# A nanobody against an acylphosphatase

The target was an acylphosphatase from Verrucomicrobiota: MRSRILYYGRVQGVGFRWNVAEIVKNFQLTGLVQNLPNGSVEVVLEGTDAEIKKASVAIDRKMKRYWTNREMESRNGEAHFSDFSIERRNR

The starting nanobody, numbered sequentially along its chain, was: QVQLVESGGGLVQAGDSLRLSCAASGRTFSIDAMGWFRQAPGKERERVASIGSRDGGTDYADSVKGRFTISRDNAKRTLYLQMNTLKPEDTAVYYCAAEDEDGELYWGQGTQVTVSS

A model of the two together, with the target as the first chain:
Amino acid sequence: MRSRILYYGRVQGVGFRWNVAEIVKNFQLTGLVQNLPNGSVEVVLEGTDAEIKKASVAIDRKMKRYWTNREMESRNGEAHFSDFSIERRNR
Amino acid sequence: QVQLVESGGGLVQAGDSLRLSCAASGRTFSIDAMGWFRQAPGKERERVASIGSRDGGTDYADSVKGRFTISRDNAKRTLYLQMNTLKPEDTAVYYCAAEDEDGELYWGQGTQVTVSS
Repeated sequence: MRSRILYYGRVQGVGFRWNVAEIVKNFQLTGLVQNLPNGSVEVVLEGTDAEIKKASVAIDRKMKRYWTNREMESRNGEAHFSDFSIERRNR
Repeated sequence: QVQLVESGGGLVQAGDSLRLSCAASGRTFSIDAMGWFRQAPGKERERVASIGSRDGGTDYADSVKGRFTISRDNAKRTLYLQMNTLKPEDTAVYYCAAEDEDGELYWGQGTQVTVSS
């Protein structure tokens, strides 16, 4: 399973991506985290549904003082990620 | 684009204090966050502490909360890590790190901290 989570709010410039990366280390997940040009943070998690749910709850709670809204979508499919990384935004 | 230089590492005894410094230069106005990471022999590099550029908010690894304090002097472009009540398990190479708004990571050369029991 792969889930894409968009976090909105005062989420950039506050170490959001580093905190997400630290949390994900505790789970059997791959994917990425990155800043988007619209000011949001994108988190992509790939793994079992149970691991994705646990990690997303942990991220939501850790970062709750920064985000005001989030959107999540999930799909099944072939694995696309071999690790978890902070991704550079293409300019 | 950003250069980071650590200093202040050394050999100390358990219970001692040590202060690490990281001088930043270059295009520092685009930095999103700064922090300290450490890597002990045979282990992965881990975040010790971080500070956000916009809000100055701090985050700490659970293993160092209450003992370590991250701070920043913007006028001197210097990041600090005050390490109190050091333990042998704090022994590692400590790295200063910065991430810019585009996700590019910058690392210092590292400074060795060794805590003997």

All structures and binding effects described here, however plausible, were computed rather than measured.

1. With G52Y in place, the target was predicted to be engaged better than by the starting design. Gly52, in the binder's CDR2, had only grazed the target's Gly13–Val14–Gly15 loop, whereas tyrosine lay against Val14 and Gly15. Binder Arg54 also gained contact with Val14, although binder Asp32 lost a hydrogen bond to the Gly13 backbone. The ring probably covered surface that glycine had left bare. This candidate became the incumbent, the design on which the next change was made.

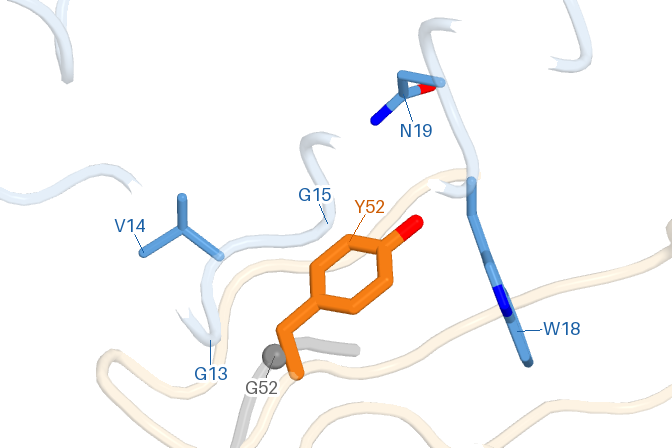
G52Y beside target Gly13, Val14, Gly15, Trp18 and Asn19, with the old side chain gray, the new one orange and target residues blue. The close-ups each come from a single predicted structure, whose polar contacts are dashed; some don't hold up in repeat predictions, and the text doesn't count them.

2. On the computed evidence, R54Y was a loss for binding. Arg54, in CDR2, had rested on target Arg10, Gly13 and Val14 and shared a main-chain hydrogen bond with Gly13. Tyrosine kept the packing and replaced the like-charge encounter with Arg10 by a hydrogen bond, but the main-chain bond disappeared. Relieving an apparent repulsion was not enough, and arginine stayed.

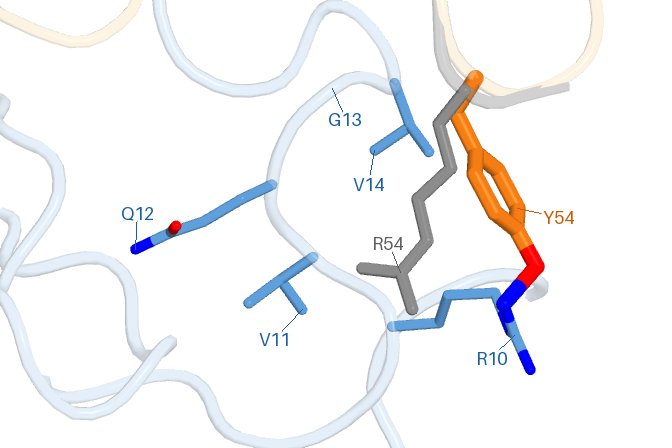
R54Y with target residues Arg10 through Val14.

3. Once E101G was made, the modelled binder gripped about as tightly as the incumbent. This CDR3 position lost a salt bridge to target Arg91, kept its backbone hydrogen bond to Asn35 and added one to Arg17. Its useful contacts seemed to come from the main chain, which glycine could supply equally well. The change was not adopted.

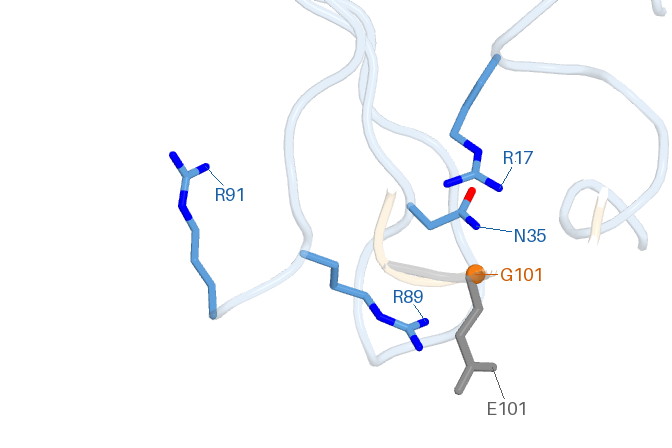
E101G with target Arg17, Asn35, Arg89 and Arg91.

4. As a result of D55T, predicted affinity fell sharply. Asp55, in CDR2, had both packed against and hydrogen-bonded to target Tyr66, while threonine made only glancing contact with Tyr66 and Val14. A carboxylate is a good acceptor for a phenolic hydroxyl, and the neutral, branched replacement apparently could not take over that role. Aspartate was retained.

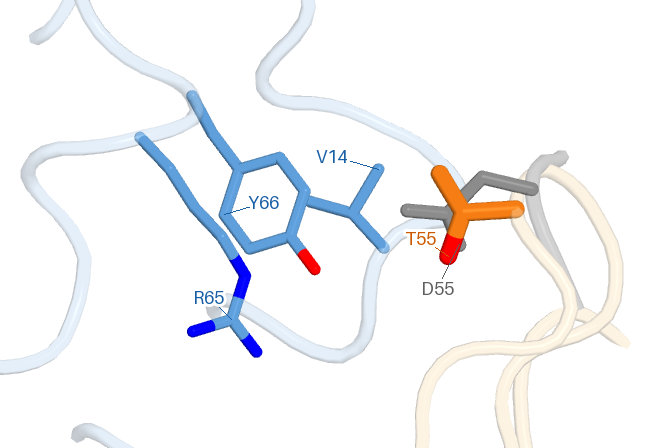
D55T with target Val14, Arg65 and Tyr66.

5. G35F, compared with the incumbent, was computed to bind far more weakly. Gly35, at the end of CDR1, had lain just within reach of target Trp18. With phenylalanine there, the complex could not be modelled reliably, so no new contacts could be assigned. The ring may have occupied space that the target's tryptophan needed, and it was rejected.

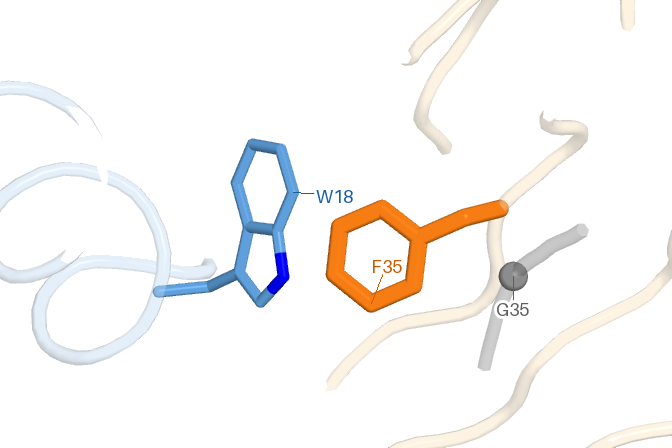
G35F with target Trp18.

6. The Y52W variant, set against the incumbent, was a much weaker binder in the prediction. The binder's tyrosine had fitted against target Val14 and Gly15, but tryptophan yielded no trustworthy binding arrangement. The wider double ring was perhaps more than this site could hold, so tyrosine remained.

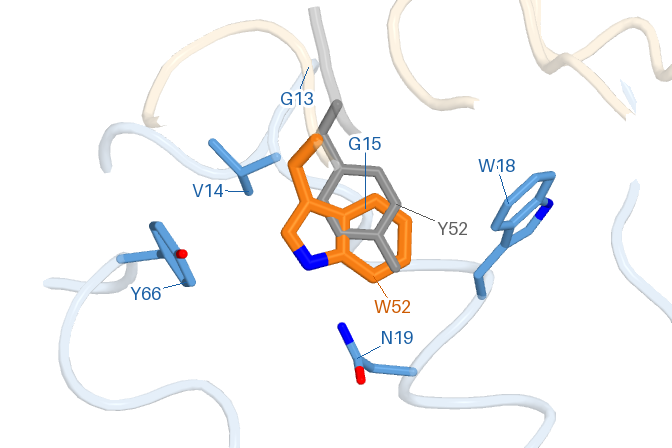
Y52W with target Gly13, Val14, Gly15, Trp18, Asn19 and Tyr66.

7. With S50L in place, the target was predicted to be engaged far worse than by the incumbent. Ser50, at the start of CDR2, had sat against target Trp18, and the leucine candidate could not be placed on the target with confidence. A hydrophobic residue might seem a natural partner for an indole, but here, as at binder position 35, there was probably too little room. Serine was kept.

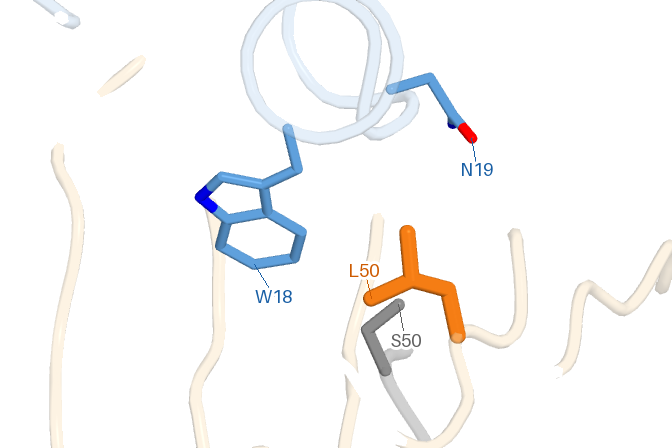
S50L with target Trp18 and Asn19.

8. Judged by the model, D102E was a loss for binding. Asp102, in CDR3, had paired its backbone with that of target Arg89 and formed a salt bridge with Arg91. Glutamate made neither bond and merely brushed Asn35 and Arg89. Since the charge was unchanged, the extra methylene presumably upset the fit against the target's C-terminal tail. Aspartate stayed.

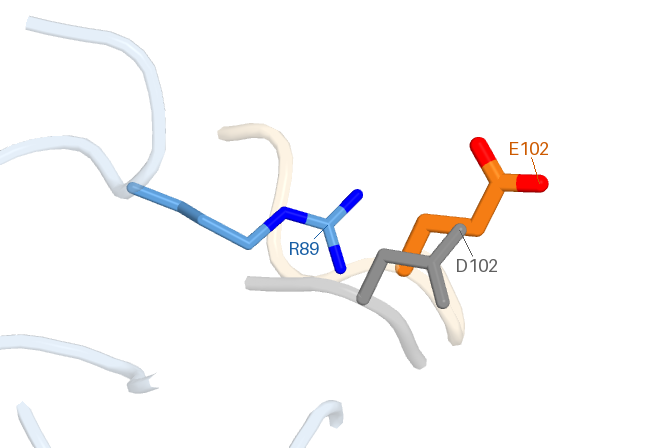
D102E with target Arg89, the old binder laid onto the new pose.

9. Once Y52H was made, the expected grip was about as tight as the incumbent's. Histidine lay against target Val14 and Gly15 as tyrosine had, and binder Arg45 gained a backbone hydrogen bond to target Lys25. A smaller polar ring thus seemed an adequate substitute, but it offered no advantage and was not carried forward.

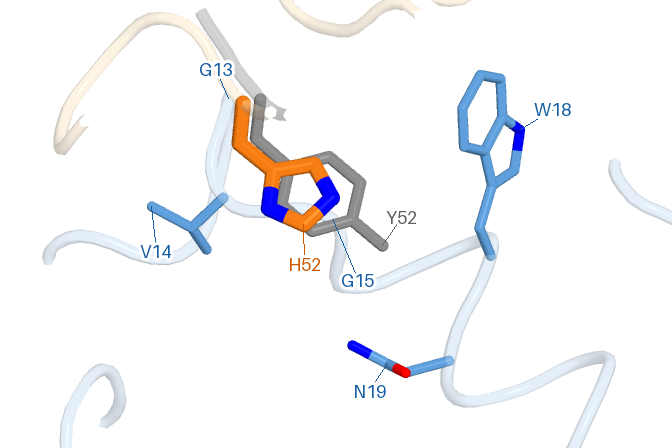
Y52H with target Gly13, Val14, Gly15, Trp18 and Asn19.

10. After M34L, predicted affinity held. Both methionine and leucine at this CDR1 position made only marginal contact with target Trp18. This side chain usually points into the core of a nanobody, which would explain why a conservative exchange mattered little at the interface. Methionine remained.

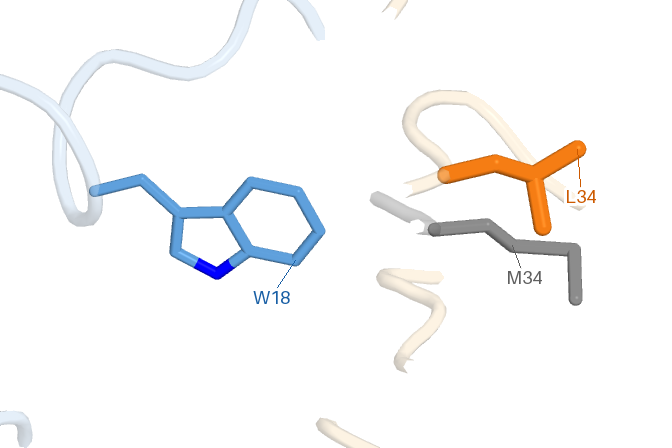
M34L with target Trp18.

11. E99L, compared with the incumbent, was computed to bind more strongly. Glu99, in CDR3, had packed against target Arg17, Trp18 and Ile86, with a salt bridge to the arginine and a hydrogen bond to the tryptophan. Leucine gave up both polar bonds but kept all three packing partners. The indole, the isoleucine and the aliphatic stem of the arginine probably formed a site better suited to hydrocarbon than to a carboxylate, which is costly to strip of water. The G52Y/E99L design became the incumbent.

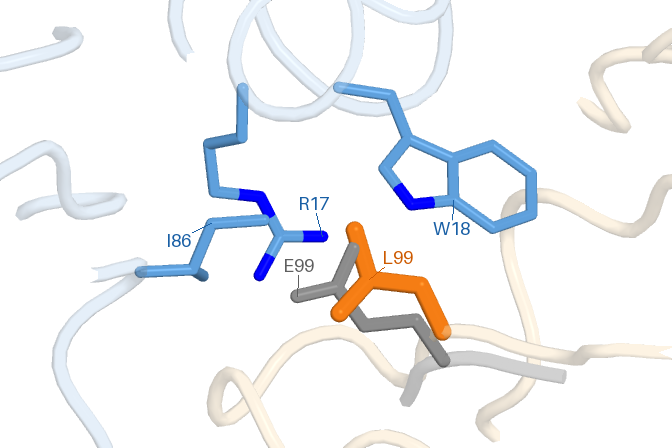
E99L with target Arg17, Trp18 and Ile86.

12. The E101G variant, now built on the incumbent carrying Leu99, was predicted to be an equivalent binder. Glutamate and glycine made the same backbone hydrogen bonds to target Arg17 and Asn35. This supported the inference that the side chain contributed little, and Glu101 was again left in place.

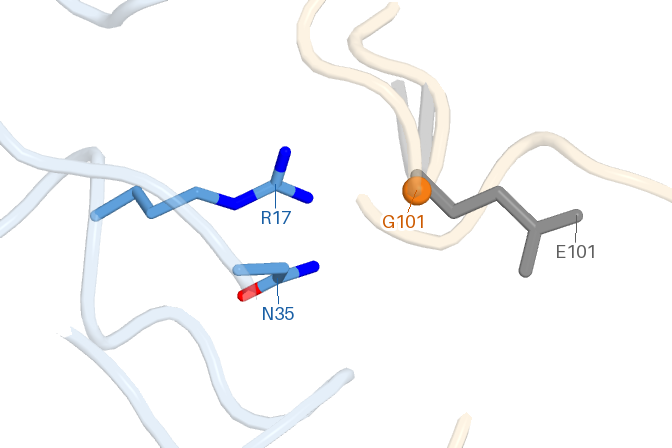
E101G with target Arg17 and Asn35.

13. With L99D in place, the modelled target was engaged far worse than by the incumbent. Aspartate restored the salt bridge to target Arg17 and the hydrogen bond to Trp18, and still lay against that ring, but it lost the packing on Arg17 and Ile86. Across the three residues tried at binder position 99, nonpolar contact appeared to count for more than charge pairing. Leucine was retained.

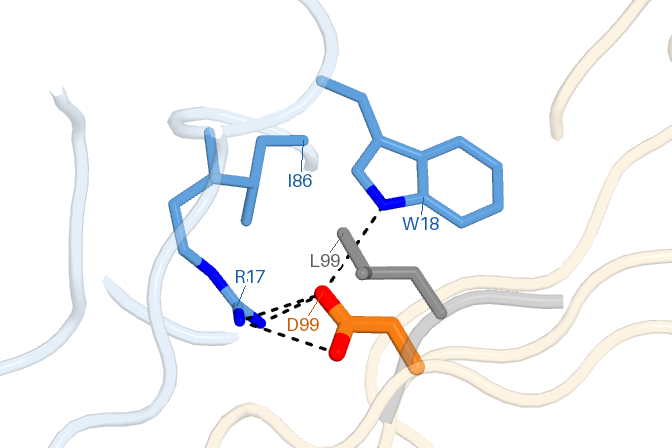
L99D with target Arg17, Trp18 and Ile86.

14. On the computed evidence, Y52F was a loss for binding. In this incumbent, Tyr52 also hydrogen-bonded to target Asn19. Phenylalanine lacked that bond, though it kept Val14 and Gly15 and reached Trp18. Binder Arg47 and Asp59 lost their own bonds to Asn19, and Ala97 lost contact with Trp18, while Phe37 gained contact with target Glu22 and Ser50 a hydrogen bond to Trp18. Removing one hydroxyl seemed to have unsettled the surrounding polar network, and the change was dropped.

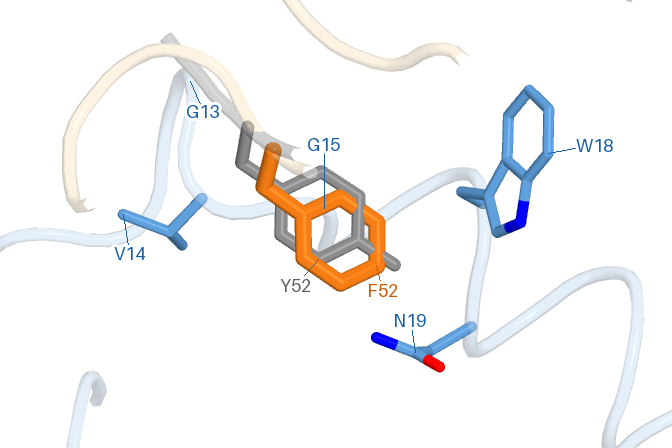
Y52F with target Gly13, Val14, Gly15, Trp18 and Asn19.

15. Once Y52S was made, the binder was expected to grip more loosely than the incumbent. Serine still touched target Val14 but lost the packing on Gly15 and the bond to Asn19, although binder Asp32 recovered its bond to the Gly13 backbone. A hydroxyl without the reach and surface of a ring was apparently insufficient, and tyrosine stayed.

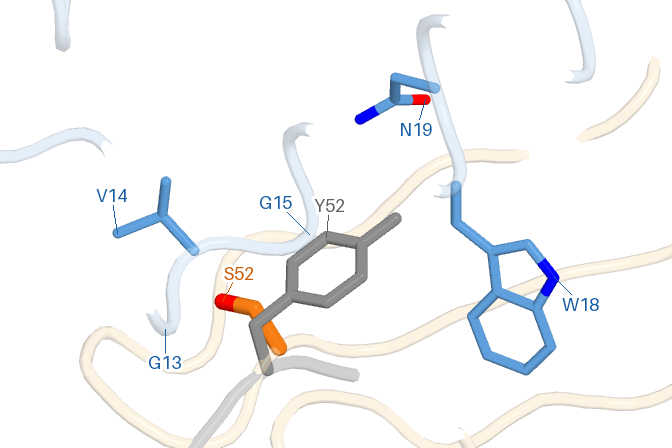
Y52S with target Gly13, Val14, Gly15, Trp18 and Asn19.

16. As a result of L105E, predicted affinity increased. Leu105, in CDR3, had packed against target Trp18, whereas glutamate hydrogen-bonded to it, presumably through the indole NH. The tryptophan had lost such a partner when binder Glu99 became leucine, and position 105 may have been a better place from which to supply one. The G52Y/E99L/L105E design became the incumbent.

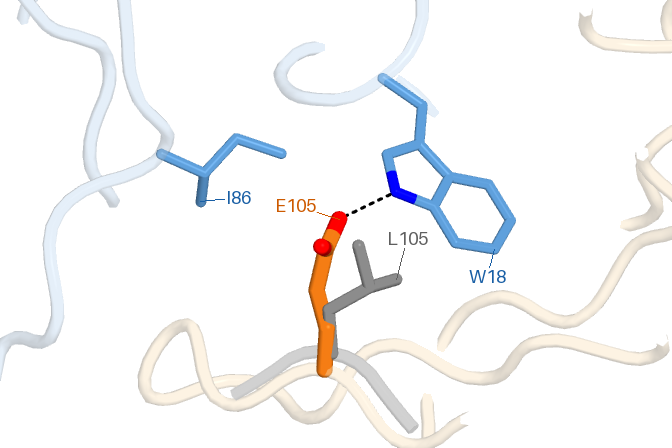
L105E with target Trp18 and Ile86.

17. G35S, compared with the incumbent, was computed to bind more weakly. Serine pressed against target Trp18 where glycine had hardly reached it, but binder Ser50 lost its contact with that ring and Asp59 its bond to target Asn19. Binder Tyr52 gained a bond to Asn19, and Arg47 formed a salt bridge with target Glu22 while coming close to the like charge of Lys62. Even a small side chain appeared to disturb the seating of the tryptophan, so glycine was kept.

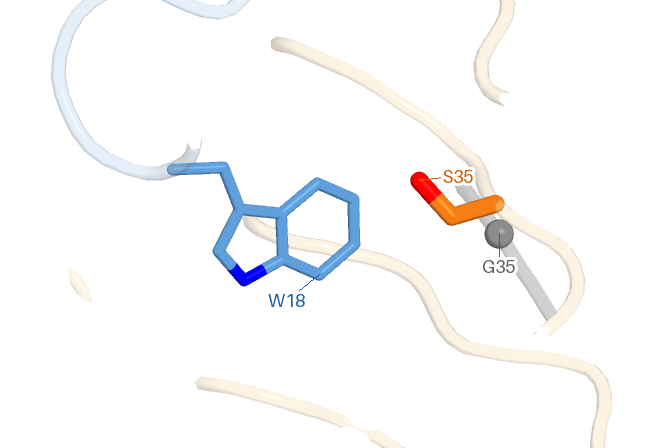
G35S with target Trp18.

18. The R54D variant, set against the incumbent, was a weaker binder in the prediction. Aspartate turned the like-charge contact with target Arg10 into a salt bridge and kept the main-chain bond to Gly13. It lost the packing on Arg10 and a hydrogen bond that arginine made here to the Gln12 backbone. Taken with the tyrosine result, this suggested that arginine's overall fit along the loop outweighed its unfavorable charge, and it was retained.

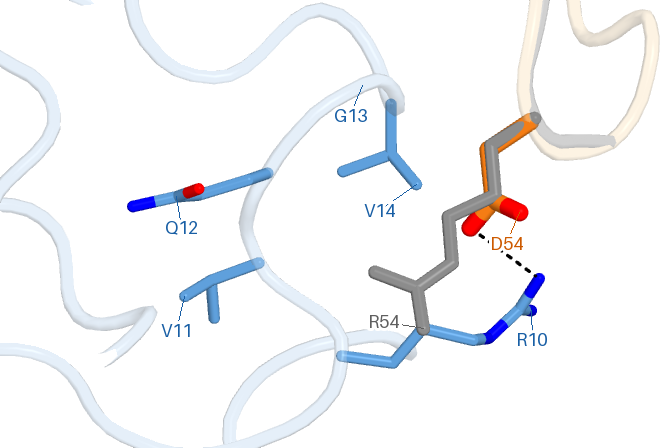
R54D with target residues Arg10 through Val14.

19. With Y52F in place, this time alongside Glu105, the target was predicted to be engaged far worse than by the incumbent. Both rings lay against target Val14 and Gly15, and this incumbent showed no bond from Tyr52 to Asn19. The contacts therefore did not explain the result, and that bond could not be the whole reason for preferring tyrosine. The change was rejected.

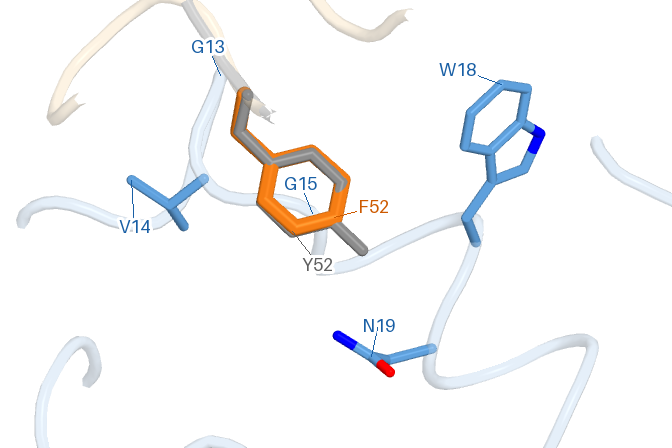
Y52F with target Gly13, Val14, Gly15, Trp18 and Asn19.

The best design overall carried G52Y/E99L/L105E. It had a confidently modelled interface and was predicted to bind far better than the starting nanobody.

Its sequence was: QVQLVESGGGLVQAGDSLRLSCAASGRTFSIDAMGWFRQAPGKERERVASIYSRDGGTDYADSVKGRFTISRDNAKRTLYLQMNTLKPEDTAVYYCAALDEDGEEYWGQGTQVTVSS

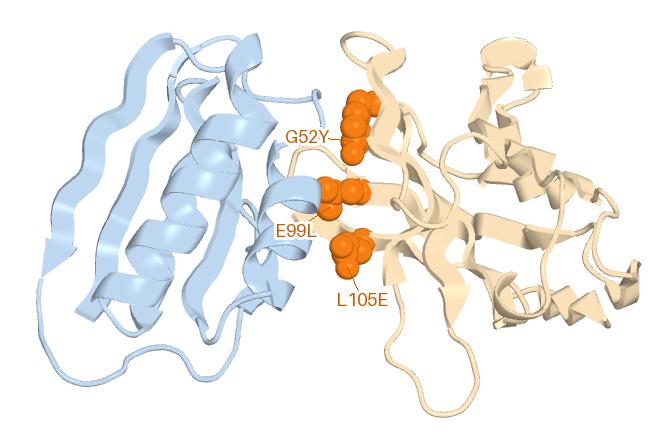
The whole final complex, with the target pale blue, the binder pale orange and the side chains that differ from the start shown as orange spheres.

The predictions favored a binder built around target Trp18, which was surrounded by binder Ala33, Phe37, Ser50, Ala97 and Leu99. They called for glycine at binder position 35 and a small residue at 50, with bulk at either heavily penalized. Position 99 did best with a nonpolar side chain spanning target Arg17, Trp18 and Ile86, and position 105 with a glutamate that could hydrogen-bond to the tryptophan.

Along the target's Arg10–Gly15 loop, the predictions favored a single ring with a polar group, tyrosine or histidine, at binder position 52, and arginine at 54. Tryptophan, phenylalanine, serine and glycine at 52 were to be avoided, as were tyrosine and aspartate at 54. Aspartate was preferred to threonine at 55, facing target Tyr66, and to glutamate at 102, facing the target's basic tail, while positions 34 and 101 tolerated the changes tried. Binder Asp32, Asp59 and Glu104 formed salt bridges with target Arg17, Lys62 and Arg88, respectively, but were never varied. Where a salt bridge came at the expense of packing, as with aspartate at 54 or 99, the predictions favored the packing.